# Side-chain changes in a minibinder against a response regulator

The target is a response regulator.

Target sequence: MMEKHILIIEDDADIKDVLTAILSEEGYQITAILEADDIIKTVFEIKPDIIITDYILHGINGGEYCSQIKNHAETSHLPVIILSGYGKVLESLGHYGADMIINKPFENEELCNNVASLLNGQSAAMGKQ

Starting binder sequence: SEQEQLQSRLARAVAKIRRKERPTASDVRDAIKPLLELGALGDDGAIDSTLRVLKERAGAPLRDAFARITRIPDETADEALRDLRRRMARALA

Co-folded model of the target and the binder:
Amino acid sequence: MMEKHILIIEDDADIKDVLTAILSEEGYQITAILEADDIIKTVFEIKPDIIITDYILHGINGGEYCSQIKNHAETSHLPVIILSGYGKVLESLGHYGADMIINKPFENEELCNNVASLLNGQSAAMGKQ
Amino acid sequence: SEQEQLQSRLARAVAKIRRKERPTASDVRDAIKPLLELGALGDDGAIDSTLRVLKERAGAPLRDAFARITRIPDETADEALRDLRRRMARALA
């Protein structure tokens, strides 16, 4: 049983439910929220292993959440994926320190493989030695 | 809707640029991205007026954004991106 915990930030309830279903089928624990008033506090409370945020959100752009996570010493190690249309443009203009930008639309397999890849790298770094 | 989310984000980005004494490259990015995505949905009515505000308030960051976007190869750029680049070029002329 996989014990990894994914935080999903997506303010469209249908998309949130779809992402949750896809990743739950892979055995992850999922916390999915519409927005965070204080993303750093939220990360400390939830203690996720990876964060997935949509770039397009009503309150704040998901890149802002990513930037805050990466600029905080105690959370900067956490992998962050941004889901975005025109991913190459976002990379060219600045990707907020994200570990990966997944271009929309994407296949379920693409999402799952990329999540697993980042989590596997994190697991190896944290030391099965 | 996606269009309504993009319109709301664009409005916030523009309002921030109008209020801020020295808008940054990040502030310009936050306006340019939704402007492009709206254009891709056929909603291109705000492009020229937004670029005028950006030139007035954030000319140097806008020139930098244009230079960066121009490095994206034409063969990977769709019509919405090419149209935005043309309009940026005219606004900066």

All structures and binding effects described here, however reasonable they look, are computed rather than measured.

## Mutant 1: R29D

Binder R29, in helix 2, lies against target L93, G94 and Y96 and hydrogen-bonds to Y96. Aspartate brings a large predicted loss. The complex cannot be modelled reliably, perhaps because a short carboxylate cannot cover the surface that arginine reaches. The starting design stays.

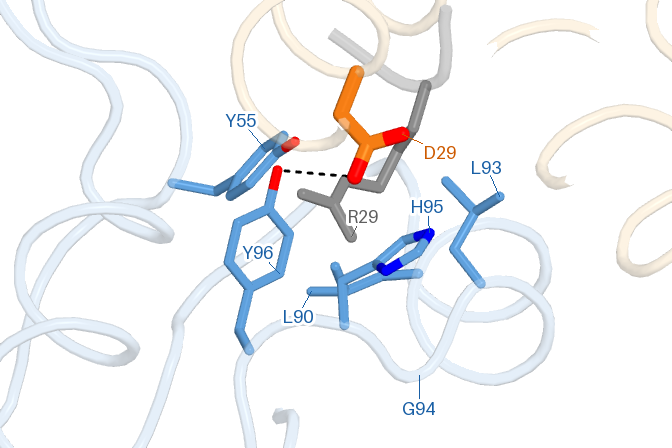
R29D near target L93, G94 and Y96, with the old side chain gray, the new one orange and target residues blue. Throughout, dashed lines are the polar contacts of just the one model drawn; the text counts only contacts that most of the models share.

## Mutant 2: K33R and E37D

In binder helix 2, K33 touches target Y55, Y86 and L90 and hydrogen-bonds to S84 and the G85 backbone. Binder E37 rests on target Y86. The mutant is far inferior by the score, and its placement is uncertain. Both charges are preserved, suggesting that shape matters, although either change could be responsible.

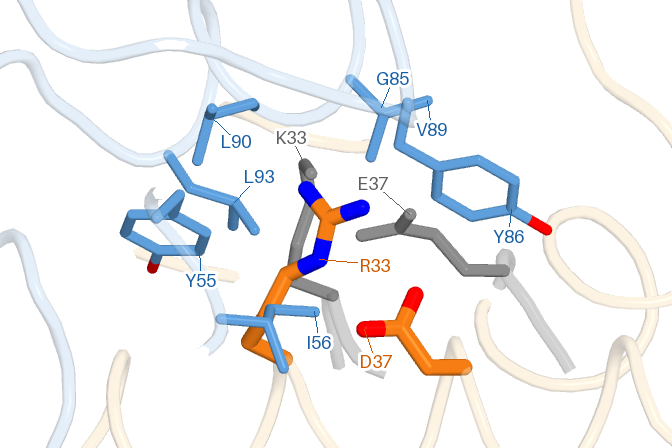
K33R and E37D beside target Y55, G85, Y86 and L90.

## Mutant 3: D30L and D78Y

Binder D30, in helix 2, hydrogen-bonds to target Y96, while the binder's loop residue D78 contacts and hydrogen-bonds to target Y86. A large predicted loss follows, with no dependable binding geometry. Lost hydrogen bonds or added bulk at either site could explain it.

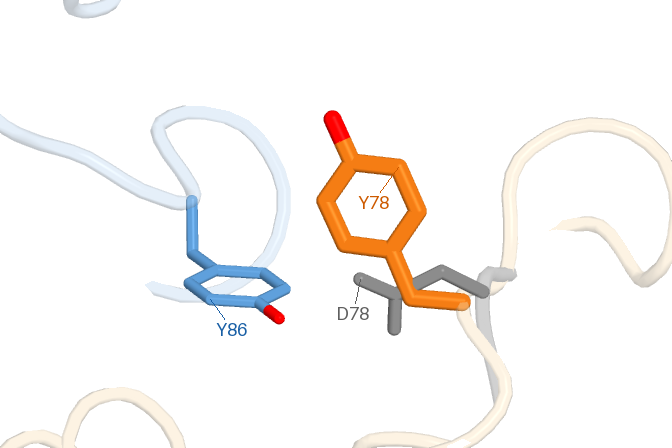
D78Y near target Y86, with the mutant overlaid on the earlier pose.

## Mutant 4: R9D and A40V

From helix 1, binder R9 contacts target I56 and N61 and hydrogen-bonds to the L57 and I60 backbones. Binder A40, in helix 2, meets target Y86. By the score, this pair is far inferior. No convincing complex emerges: aspartate may forfeit arginine's reach, valine may crowd the tyrosine, or both.

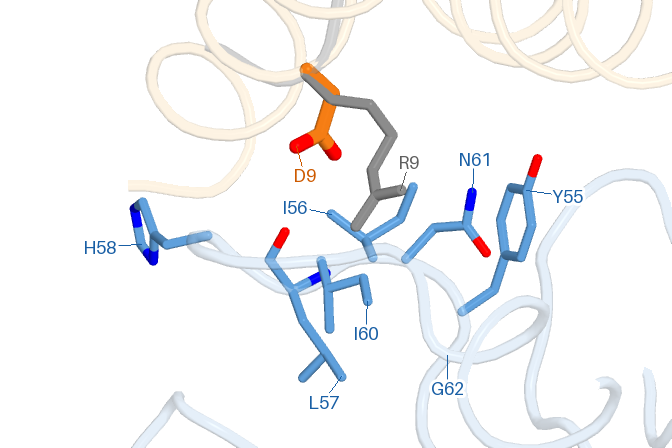
R9D near target I56, L57, I60 and N61, superimposed on the earlier pose.

## Mutant 5: T76D

T76, in a binder loop, only grazes target K88. The change yields a predicted gain. Binder D76 rests against K88 and forms a salt bridge, so complementary charge is the likely reason. This mutant becomes the best design so far.

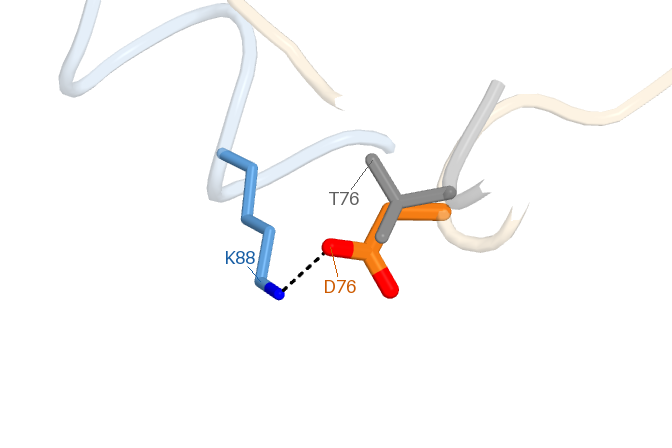
T76D beside target K88.

## Mutant 6: P34I

Binder P34, in helix 2, has no persistent contact with the target. The mutant is inferior by the score and is set aside. Isoleucine just brushes target I56, while hydrogen bonds disappear from binder Q5 to target D11 and from binder R29 to target Y96 and the G94 backbone. Those losses may outweigh so slight a contact.

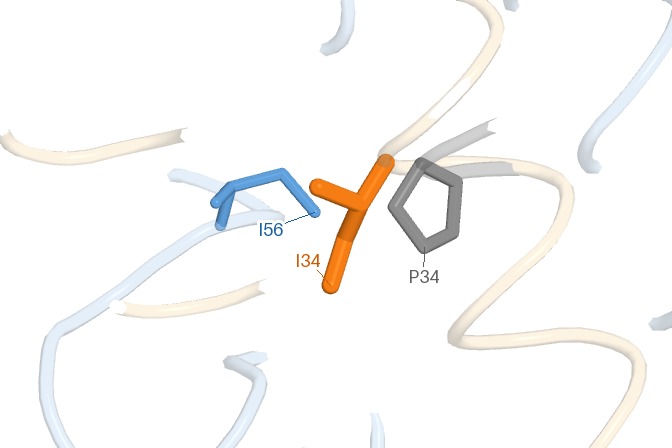
P34I next to target I56.

## Mutant 7: Q5R and P34I

Binder Q5, in helix 1, hydrogen-bonds to target D11, and binder P34 has no lasting partner. Together the changes give a large predicted gain, and both join D76 in the best design so far.

Binder R5 makes a salt bridge with target D11 and a hydrogen bond to the I56 backbone. Elsewhere, binder S26 gains a hydrogen bond to target E64. Only Q5R separates this mutant from mutant 6, so arginine earns the credit in this background, probably through its charge and reach.

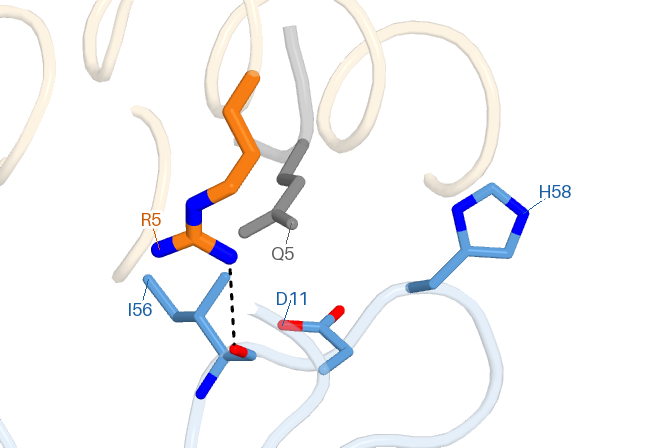
Q5R with target D11, I56 and H58.

## Mutant 8: S26W and R29M

In helix 2, binder S26 hydrogen-bonds to target E64 and Y96, while binder R29 now touches target L93 and bonds to its backbone. The predicted loss is large, and the binder has no reliable placement. Tryptophan may be too bulky, and methionine lacks arginine's hydrogen-bond donors, but their effects cannot be separated.

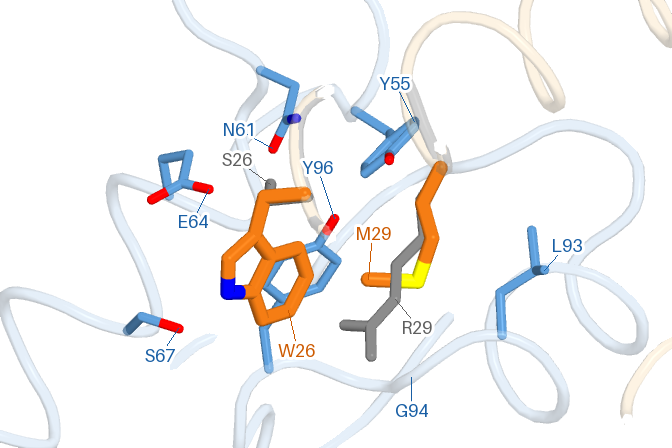
S26W and R29M near target E64, L93 and Y96, overlaid on the earlier pose.

## Mutant 9: L36D

Binder L36, in helix 2, sits against target Y86 and V89. Aspartate proves far inferior by the score. Its contacts cannot be assigned with confidence, but burying a charge against this hydrophobic patch is probably costly.

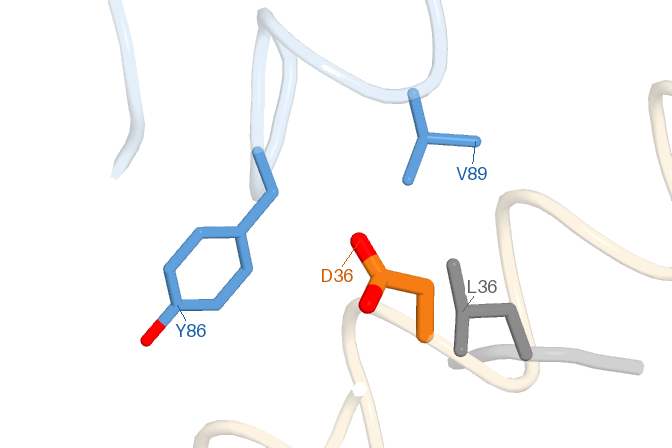
L36D facing target Y86 and V89.

## Mutant 10: I72T

From a binder loop, I72 contacts target V89 and S92. Threonine causes a large predicted loss and leaves the docking uncertain. A smaller, more polar side chain presumably covers V89 less well.

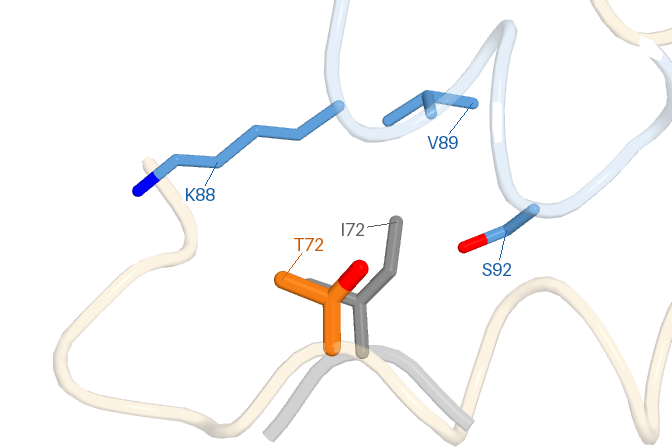
I72T near target K88, V89 and S92.

## Mutant 11: L36I

Binder L36, still against target Y86 and V89, changes to its isomer. The result is a large predicted loss. Isoleucine keeps both partners, but the binder shifts, and its R5 and R9 lose hydrogen bonds to the target I56 and L57 backbones. Branching closer to the main chain may force this movement, which new contacts elsewhere apparently fail to offset.

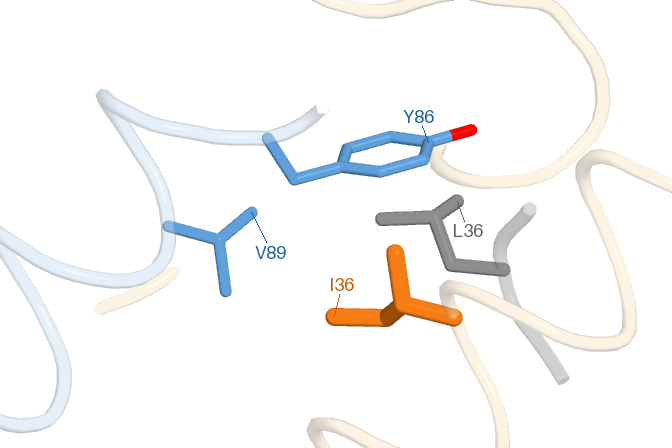
L36I against target Y86 and V89.

## Mutant 12: R5M

Binder R5 pairs with target D11 and hydrogen-bonds to the I56 backbone. Methionine is inferior by the score. It lies against target H58 but makes neither polar interaction, and binder S26 loses its bond to target E64. As with glutamine, a neutral side chain seems less suited here than arginine.

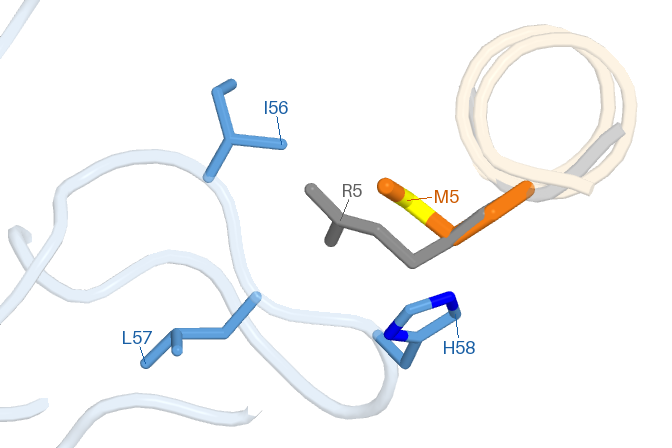
R5M near target I56, L57 and H58, with the old binder overlaid on the new pose.

## Mutant 13: R68M and I69S

In helix 4, binder R68 touches target S92 and L93 and shares backbone-mediated hydrogen bonds with S92. Binder I69 also meets L93. This mutant suffers a large predicted loss, without a trustworthy model of the complex. Weaker hydrogen bonding, reduced hydrophobic cover or both may be responsible.

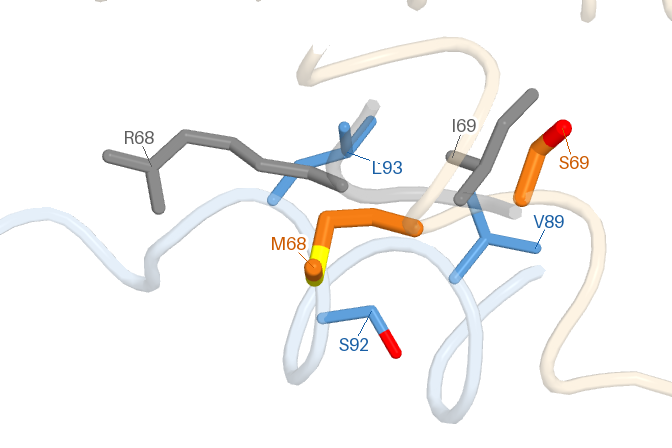
R68M and I69S beside target V89, S92 and L93.

## Mutant 14: R9T

In the best design so far, binder R9 hydrogen-bonds to the target L57 backbone and leans on H58. The score rates threonine far inferior. It keeps a bond to L57 but loses the H58 contact, and binder R5 and E37 lose interactions with target I56. Arginine's length therefore seems to matter beyond that one hydrogen bond.

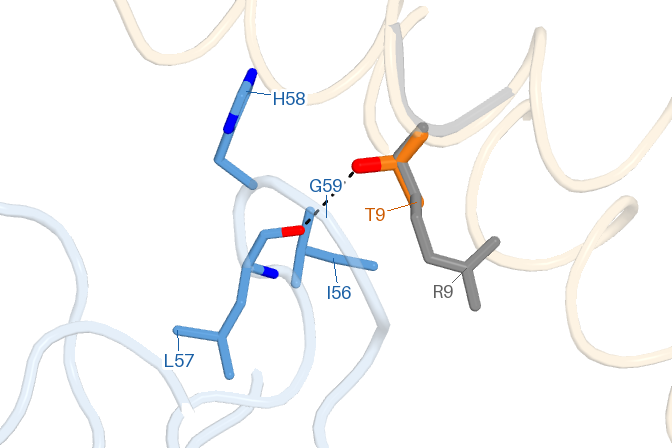
R9T near target I56, L57 and H58, with the old binder superimposed on the new pose.

## Mutant 15: R68L

Binder R68, which engages target S92 and L93, now changes alone. A large predicted loss results. Leucine retains L93 but gives up S92, and binder helix 1 loses hydrogen bonds to the target backbone. Hydrophobic contact alone appears insufficient at this position.

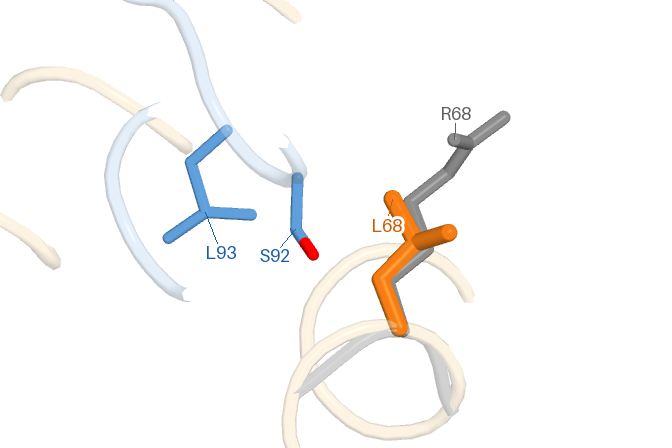
R68L near target S92 and L93, with the old binder placed on the new pose.

## Mutant 16: K33I

Binder K33 touches target Y55 and hydrogen-bonds to S84 and the G85 backbone. Isoleucine is superior by the score and is kept. It nestles among target Y55, I56, V89 and L90, while the backbones of binder D30 and L36 gain hydrogen bonds to target Y55 and Y86, respectively. This largely hydrophobic pocket probably suits a compact nonpolar residue better than a long, charged one. The gain comes even though binder R5 loses its salt bridge and hydrogen bond.

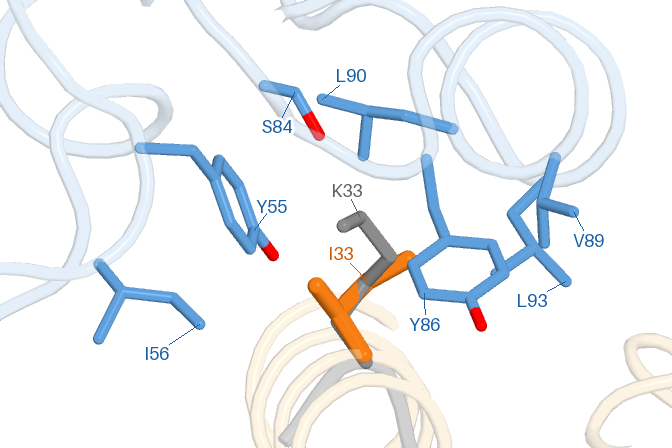
K33I among target Y55, I56, V89 and L90.

## What this target wants from a binder

The best design overall is mutant 16, which carries Q5R, K33I, P34I and T76D and is far superior to the start by the score.

Final binder sequence: SEQERLQSRLARAVAKIRRKERPTASDVRDAIIILLELGALGDDGAIDSTLRVLKERAGAPLRDAFARITRIPDEDADEALRDLRRRMARALA

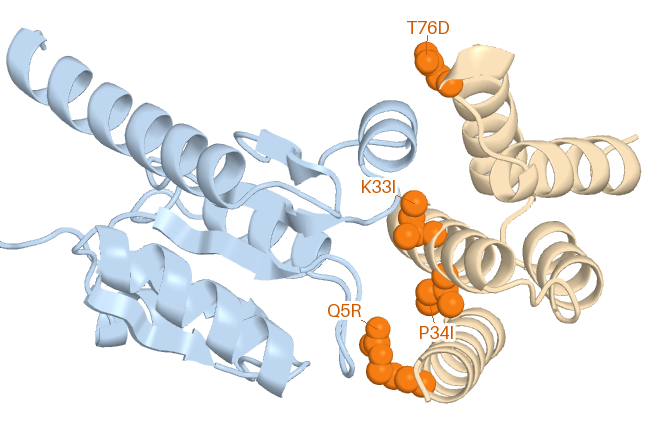
The final complex, with the target pale blue, the binder pale orange and the side chains changed by Q5R, K33I, P34I and T76D as orange spheres.

The predictions favor closely fitted hydrophobic side chains over target Y55, I56, Y86, V89, L90 and L93. On the binder, that means isoleucine at 33 and 72 and leucine specifically at 36, supported by I69 and L81. Binder I34 also contacts the target in the final model, but shows no benefit on its own.

Around this core, the predictions favor polar partners: binder D76 opposite target K88, binder R9 at target L57 and H58, and binder R68 at target S92. Arginine is also preferred at binder position 5, although its salt bridge is absent from the final model. Binder R29 is best retained, as are S26, D30 and D78, though the evidence for those three comes only from paired changes.

The changes to avoid, by these predictions, are charge or altered branching at binder position 36, a small polar residue at 72, and shorter replacements for the arginines at 9, 29 and 68.